Substitutions in a nanobody against ribonuclease VapC

The surface that the nanobody covered on VapC, a ribonuclease from Actinomycetes, consisted mainly of one face of a helix and a proline-containing loop near the C-terminus. It mixed hydrophobic side chains with small polar ones and had charged residues at its edges. All structures and outcomes here came from a structure prediction model, and none was tested experimentally.

Target sequence: MSKLAAPRHVLLDTSVLIDYTDVRSTLPDEAEAAISAVSLAELAAGLHSTRDPINQARRQLRFQWVAKSFNPLAFDAETANVYGSLAFLIDQIGRKPRGRIADLQIAATAVQHSLPLYTRNPHDFKGLEPLLNVVAV

Starting nanobody: QVQLQESGGGLVQAGGSLRLSCAGSGRISSGYTIAWFRQAPGKEREFVSSIKGDDDRIVYRDSVKGRFTIARDNAANAVYLQMNSLKPEDTAVYYCAAINISGRAVYWGQGTQVTVSS

The predicted pose of the binder on its target:
Amino acid sequence: MSKLAAPRHVLLDTSVLIDYTDVRSTLPDEAEAAISAVSLAELAAGLHSTRDPINQARRQLRFQWVAKSFNPLAFDAETANVYGSLAFLIDQIGRKPRGRIADLQIAATAVQHSLPLYTRNPHDFKGLEPLLNVVAV
Amino acid sequence: QVQLQESGGGLVQAGGSLRLSCAGSGRISSGYTIAWFRQAPGKEREFVSSIKGDDDRIVYRDSVKGRFTIARDNAANAVYLQMNSLKPEDTAVYYCAAINISGRAVYWGQGTQVTVSS
């Protein structure tokens, strides 16, 4: 009896980290979840993007929890080379992605490590389907 | 260099099946992701399915999941797309592509027409 194997390792994008309590039940039970250092940078930059003190405090707690709970995968020279390959290949095989530059950098991390990418916003990764397994949650 | 040729297209009634083949003149059995795209008249080319060269990871467009099956045959140097439960909206020219991420290369086939009549 053949079934799709559950992934042992997955990459969570920033949107999943923001909504983690809402989506954690949809993540594979035994998978080890990784994040990109780019997602950590996005969360850190977001600490100052709101004027609401309650939102600022909540974002700081989430940033601290993410930084403590996940070992972020580095954006290093190999990741940068993969990013360049993805930027070129998107132009050749599909529409340019609508997502931000960070989305493509997170995608490059996933491709480098051969990880499925879990996201709340699969439209941000449109065009990458042949290169990257995108799982909507 | 890789040259690709699609075959197996044709006219079929809704609910029918077709099997497309993507055969390579160069080695496509490893190192290449093979992807199927389709393009209906007046529409953008859209992704259908892929099989990754190094680990055979398979991806399907949501609208074909459960109906289409992609498989690699290394001995034949070919990739197949089995299309079951075909619908009129599956009507398109189907293209295969061989993608080498590290080499930054994409090779396209010339396409095969699939027409699903209601």
């Amino acid at each position: 009896m053949s079934k799709l194997a559950a992934p042992r390792h997955v990459l969570l994008d920033t949107s999943v980290l923001i909504d983690y309590t809402d989506v954690r039940s949809t993540l594979p039970d035994e998978a080890e979840a990784a994040i990109s250092a780019v997602s950590l940078a996005e969360l850190a930059a977001g600490l100052h993007s709101t004027r609401d003190p309650i939102n600022q405090a909540r974002r700081q707690l989430r940033f601290q929890w993410v930084a403590k709970s996940f070992n972020p995968l580095a954006f290093d020279a190999e990741t940068a080379n993969v990013y360049g390959s993805l930027a070129f290949l998107i132009d050749q095989i599909g529409r340019k992605p609508r997502g931000r530059i960070a989305d493509l950098q997170i995608a490059a991390t996933a491709v480098q490590h051969s990880l499925p990418l879990y996201t709340r916003n699969p439209h941000d990764f449109k065009g990458l389907e042949p290169l990257l397994n995108v799982v909507a949650v | 260099q890789v040259q690709l040729q699609e075959s197996g297209g044709g006219l079929v009634q809704a609910g029918g099946s077709l099997r497309l083949s993507c055969a390579g003149s160069g080695r496509i059995s490893s190192g290449y992701t093979i992807a199927w795209f389709r393009q209906a008249p007046g529409k953008e080319r859209e992704f259908v399915s892929s099989i990754k060269g190094d680990d055979d990871r398979i991806v399907y467009r949501d609208s074909v999941k459960g109906r289409f099956t992609i498989a690699r045959d290394n001995a034949a140097n070919a990739v197949y797309l089995q299309m079951n439960s075909l619908k009129p909206e599956d009507t398109a020219v189907y293209y295969c592509a061989a993608i080498n991420i590290s080499g930054r290369a994409v090779y396209w086939g010339q396409g095969t027409q699939v027409t699903v009549s209601s």

Residues were numbered sequentially along each chain, without an antibody numbering scheme. At the start, the nanobody's CDR3 lay along the target helix: R104 hydrogen-bonded to N81 and S85, I99 and I101 touched L89 and L131, and V106 met Q92 and I93. Framework residues F37 and W108 also rested against target I93, and E44 formed a salt bridge with target R95. Nanobody F47, S50 and I99 surrounded P130 of the target loop, while R57 reached target N133.

Step 1 made G103->R in CDR3 and gave a predicted gain. Neither glycine nor arginine touched the target consistently, but nanobody T33, A35 and F37 now packed against target P130. The effect may have been indirect, since replacing a glycine restricts a loop's conformations. This design became the running best.

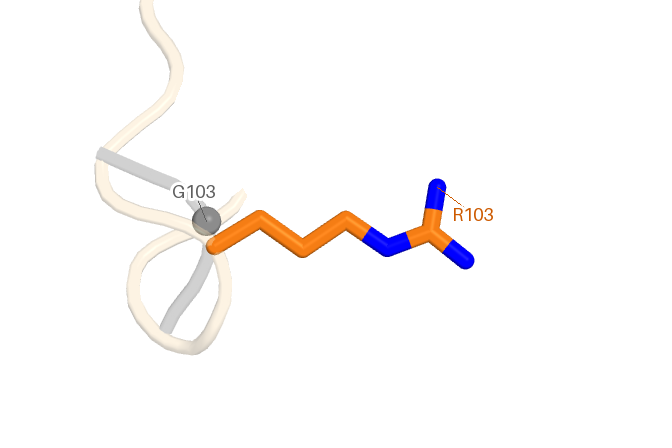
G103->R, with no target residue near enough to draw; close-ups show the old side chain in gray, the new one in orange and target residues in blue. Here and below, any dashes link polar atoms that lie close in one sampled model; the text follows the consensus of the predictions, so the two can differ.

In step 2, I99->V in CDR3 was expected to reduce affinity. Isoleucine had rested on target P130, whereas valine touched L131 instead, and nanobody S50 also came away from P130. Being one carbon shorter, valine probably covered the proline ring less well. I99 was kept.

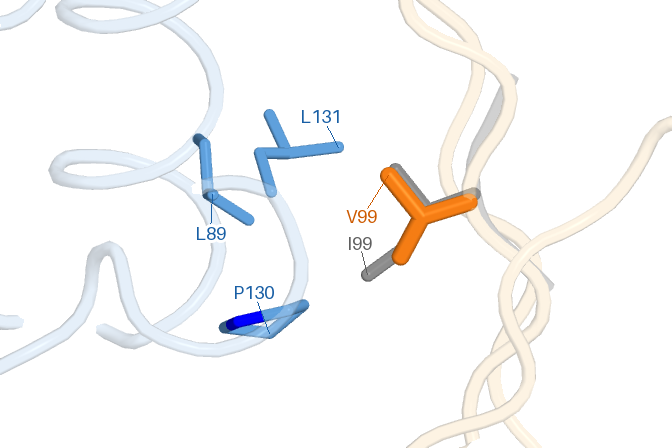
I99->V with target L89, P130 and L131.

A35->P in CDR1, step 3, left predicted binding about the same. Proline sat against target P130 as alanine had. Nanobody I99 picked up target L89 and L131, while R104 lost its hydrogen bonds to S85 and the N81 backbone, along with its packing on G84. These shifts may have offset each other, and the running best stood.

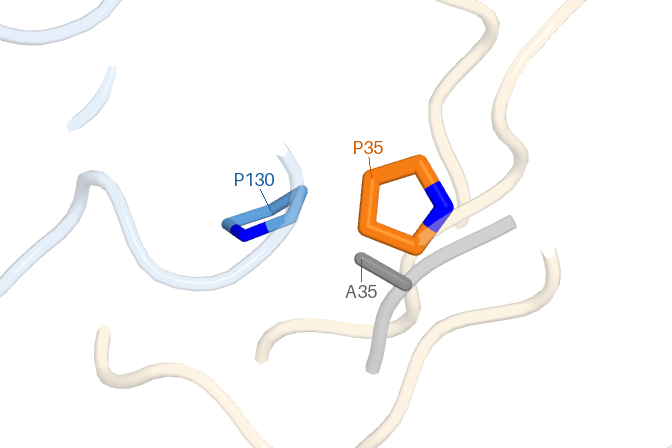
A35->P next to target P130.

Step 4, G53->L in CDR2, made no appreciable difference to the prediction. Neither residue had a lasting contact with the target, so the added hydrophobic side chain apparently had nothing to bury against. It was not carried forward.

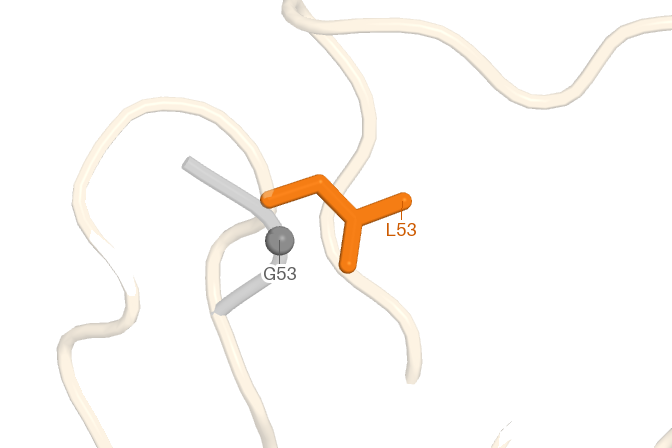
G53->L, with no target residue within drawing range.

With I101->W in CDR3 at step 5, the nanobody was predicted to bind worse. I101 had fitted against target S85 and L131, with a backbone hydrogen bond to S85. Tryptophan touched L89, P130 and L131 but gave up S85, and nanobody T33, A35 and F37 all left P130. The indole ring was probably too bulky for the space between helix and loop, and it was dropped.

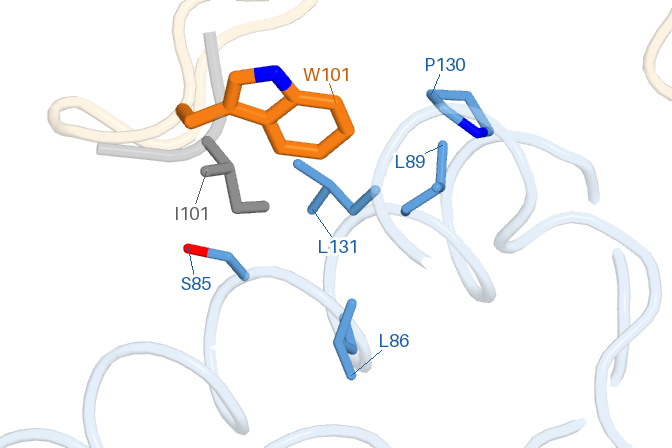
I101->W among target S85, L86, L89, P130 and L131.

Step 6 tried I101->H, a predicted loss against the running best. Histidine preserved the isoleucine's contacts with target S85 and L131, although nanobody R104 lost its hydrogen bond to S85. That bond had also disappeared in step 3 without a net cost, so a likelier explanation was that a flat, polar ring suited this partly hydrophobic site poorly. Isoleucine remained.

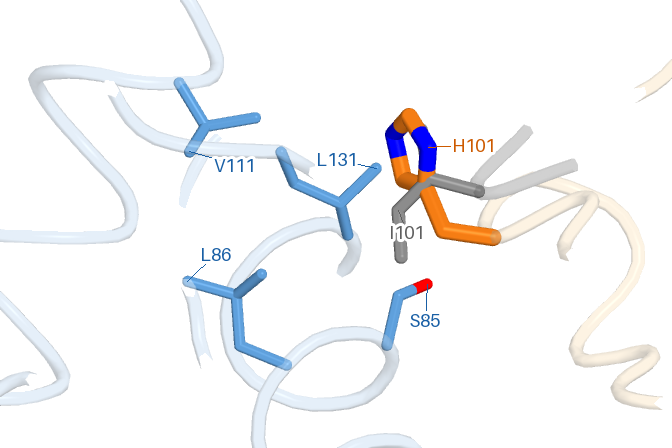
I101->H among target S85, L86, V111 and L131.

The substitution in step 7, I99->K, was expected to reduce affinity sharply. Isoleucine had packed on target P130, but the lysine variant could not be placed on the target with confidence, so its contacts were unknown. A charge among the nonpolar P130, L89 and L131 would plausibly be costly to bury. The variant was set aside.

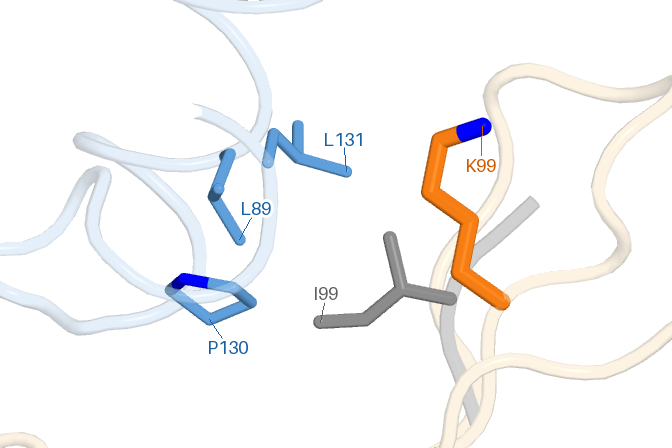
I99->K laid onto the earlier design's pose, with target L89, P130 and L131.

Step 8 introduced I101->G, and the result was a predicted loss. The backbone hydrogen bond to target S85 survived, but the side-chain packing on S85 and L131 vanished, as did the bond from nanobody R104 to S85. The backbone bond alone seemed insufficient without a side chain to fill the space. The running best was unchanged.

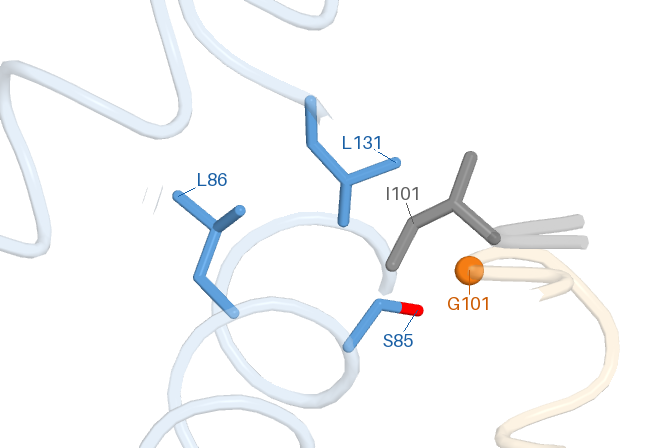
I101->G with target S85, L86 and L131.

A35->F, in step 9, was predicted to bind worse. Phenylalanine kept alanine's contact with target P130 and extended to L89, while nanobody V59 reached E129 and I101 reached L89. However, T33 and F37 lost P130, and the salt bridge from E44 to target R95 broke. Since the compact proline had been tolerated here, the large ring probably displaced its neighbors. A35 stayed.

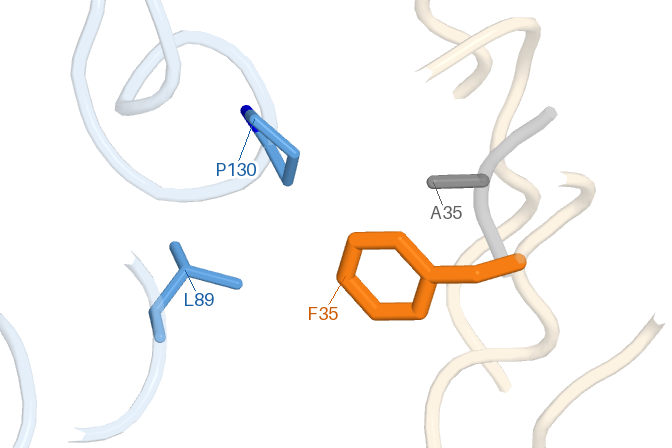
A35->F with target L89 and P130.

In step 10, V106->A in CDR3 was expected to leave affinity roughly unchanged. Alanine touched target F88 and Q92 just as valine had, and nanobody I101 gained L89. T33, A35 and F37 lost P130 without an evident penalty, so those contacts alone could not account for the earlier outcomes. Valine was retained.

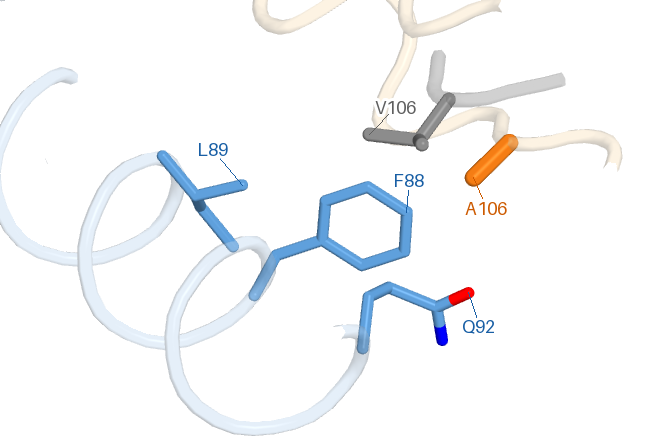
V106->A with target F88, L89 and Q92.

Step 11 placed S50->K in CDR2 and produced a predicted loss. Lysine still packed on target P130 and added hydrogen bonds to the backbone of E129 and P130, but nanobody T33 and A35 no longer touched the proline. The new bonds may not have repaid the cost of fitting a long, charged side chain where serine had been. The substitution was not adopted.

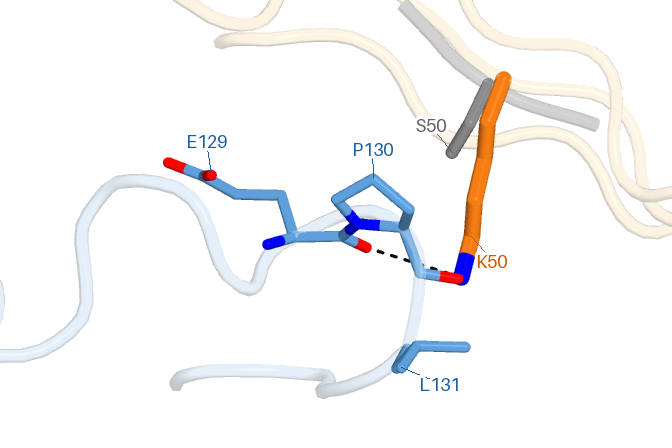
S50->K with target E129, P130 and L131.

For step 12, R104->N in CDR3 was expected to enhance affinity. Arginine had hydrogen-bonded to target N81 and S85 and lain against G84 and S85, and asparagine kept only the bond to S85. Nanobody I101 lost its hold on S85, while I99 gained L131. The contacts did not readily explain the result, though a shorter, neutral side chain may be cheaper to immobilize against the helix. This became the running best, carrying R103 and N104.

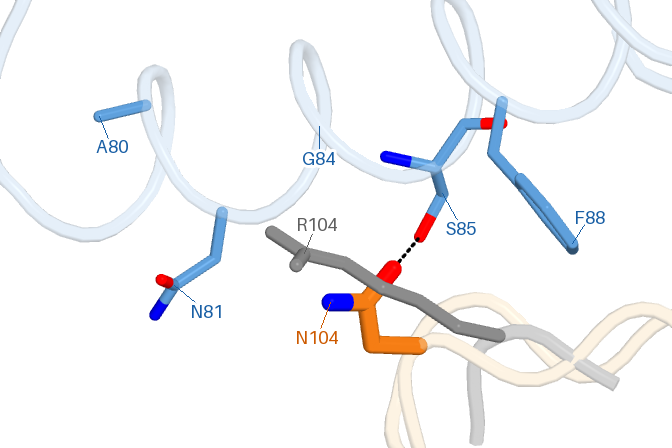
R104->N with target A80, N81, G84, S85 and F88.

Step 13 followed with N104->T, which was predicted to bind worse. Threonine kept the hydrogen bond to target S85 and also packed against it. Nanobody I101 regained its backbone bond to S85, and W108 formed a hydrogen bond with Q92. These additions left the loss unexplained, but suggested that being short and polar was not enough at this position. N104 was kept.

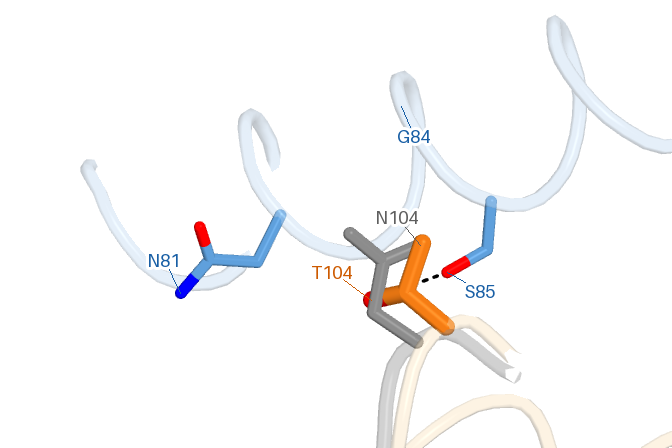
N104->T with target N81, G84 and S85.

I101->V, step 14, brought a predicted gain. In the running best, isoleucine had touched target V82 and L131, and valine retained both while adding S85 and V111. Nearby, nanobody S102 made a backbone hydrogen bond to N81, N104 met G84, and V106 met S85. The smaller branched side chain probably let CDR3 settle closer while still filling the site, a balance that tryptophan, histidine and glycine had missed. V101 joined the running best.

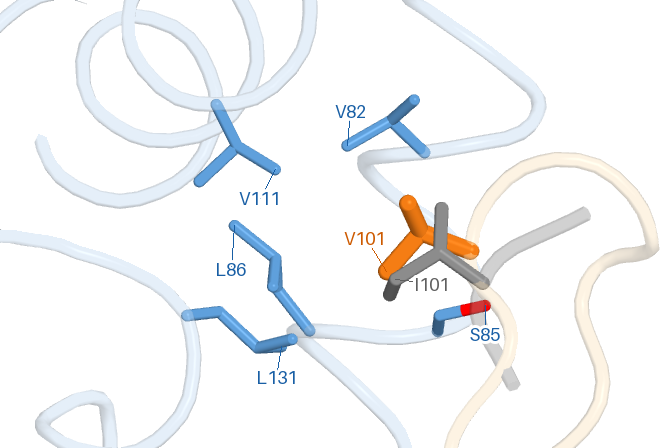
I101->V among target V82, S85, L86, V111 and L131.

In step 15, S50->N was expected to reduce affinity. Asparagine packed on target P130 as serine had and added a hydrogen bond to its backbone. As with lysine, the extra bonding did not help, which suggested limited room beside the proline. Serine stayed.

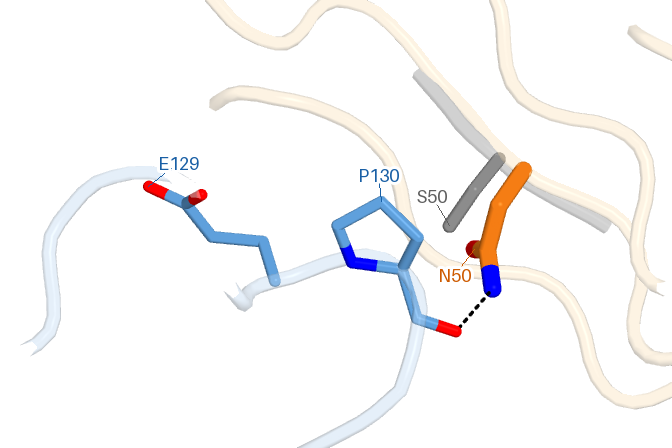
S50->N with target E129 and P130.

Step 16 made K52->R in CDR2, with essentially no change in predicted binding. Lysine had no persistent target contact, and arginine only grazed P130 and L131. Exchanging positive side chains at the rim seemed to matter little, and the running best was kept.

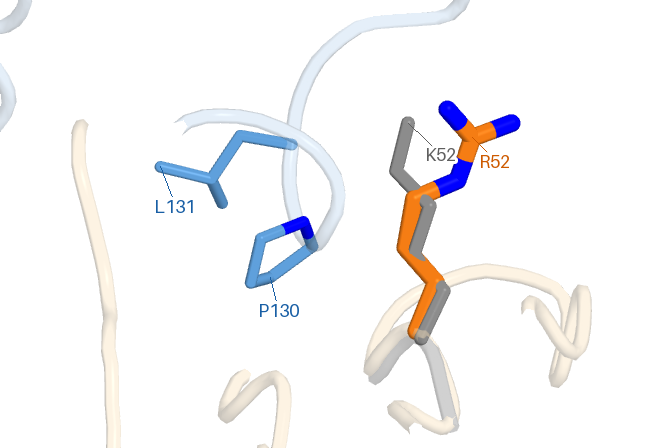
K52->R near target P130 and L131.

S50->E in step 17 gave a large predicted loss. Serine's packing on target P130 could not be compared with the variant, for which no reliable binding arrangement emerged. Glutamate may have combined crowding with repulsion from target E129. It was discarded.

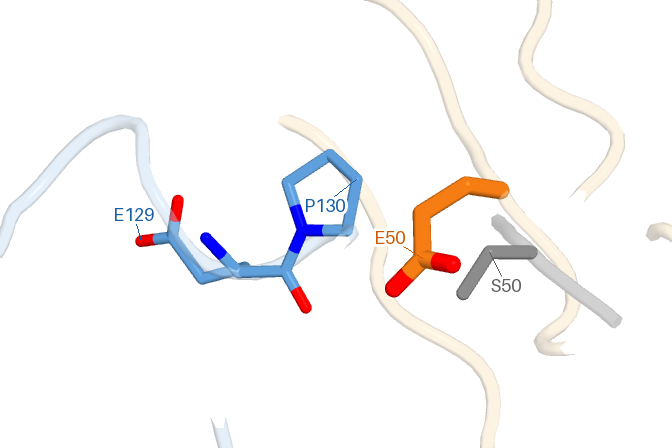
S50->E with target E129 and P130.

The best design overall was that of step 14, combining G103->R, R104->N and I101->V. It was predicted to bind far better than the starting nanobody, and its interface was modelled with confidence.

Final nanobody: QVQLQESGGGLVQAGGSLRLSCAGSGRISSGYTIAWFRQAPGKEREFVSSIKGDDDRIVYRDSVKGRFTIARDNAANAVYLQMNSLKPEDTAVYYCAAINVSRNAVYWGQGTQVTVSS

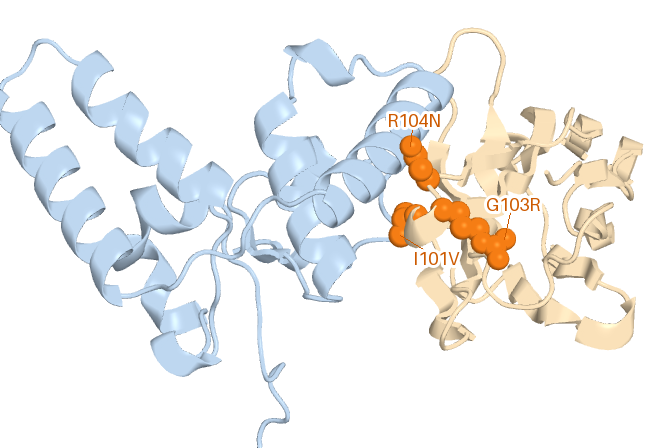
The final complex, with the target in pale blue, the nanobody in pale orange and the side chains that differ from the start as orange spheres.

The predictions favored a close, largely nonpolar fit around target P130 and L131, supplied by nanobody T33, A35, F37, F47, S50 and I99. Position 99 did best with isoleucine rather than valine or lysine. Position 50 favored the small serine over every longer polar or charged residue tried, and position 35 accepted alanine or proline but fared worse with phenylalanine.

Along the target helix, the predictions favored valine at nanobody position 101, against V82, S85, V111 and L131, and asparagine at 104, hydrogen-bonded to S85. Arginine was preferred to glycine at 103 despite making no steady contact, while positions 52, 53 and 106 tolerated the substitutions tried. Framework F37 and W108 covered target L89 and I93, R45 made a backbone hydrogen bond with I93, and E44 paired with R95, though none of these was varied. The changes to avoid were large rings at 35 or 101, glycine at 101, and above all lysine at 99 or glutamate at 50. Extra hydrogen bonds did not by themselves improve predicted binding.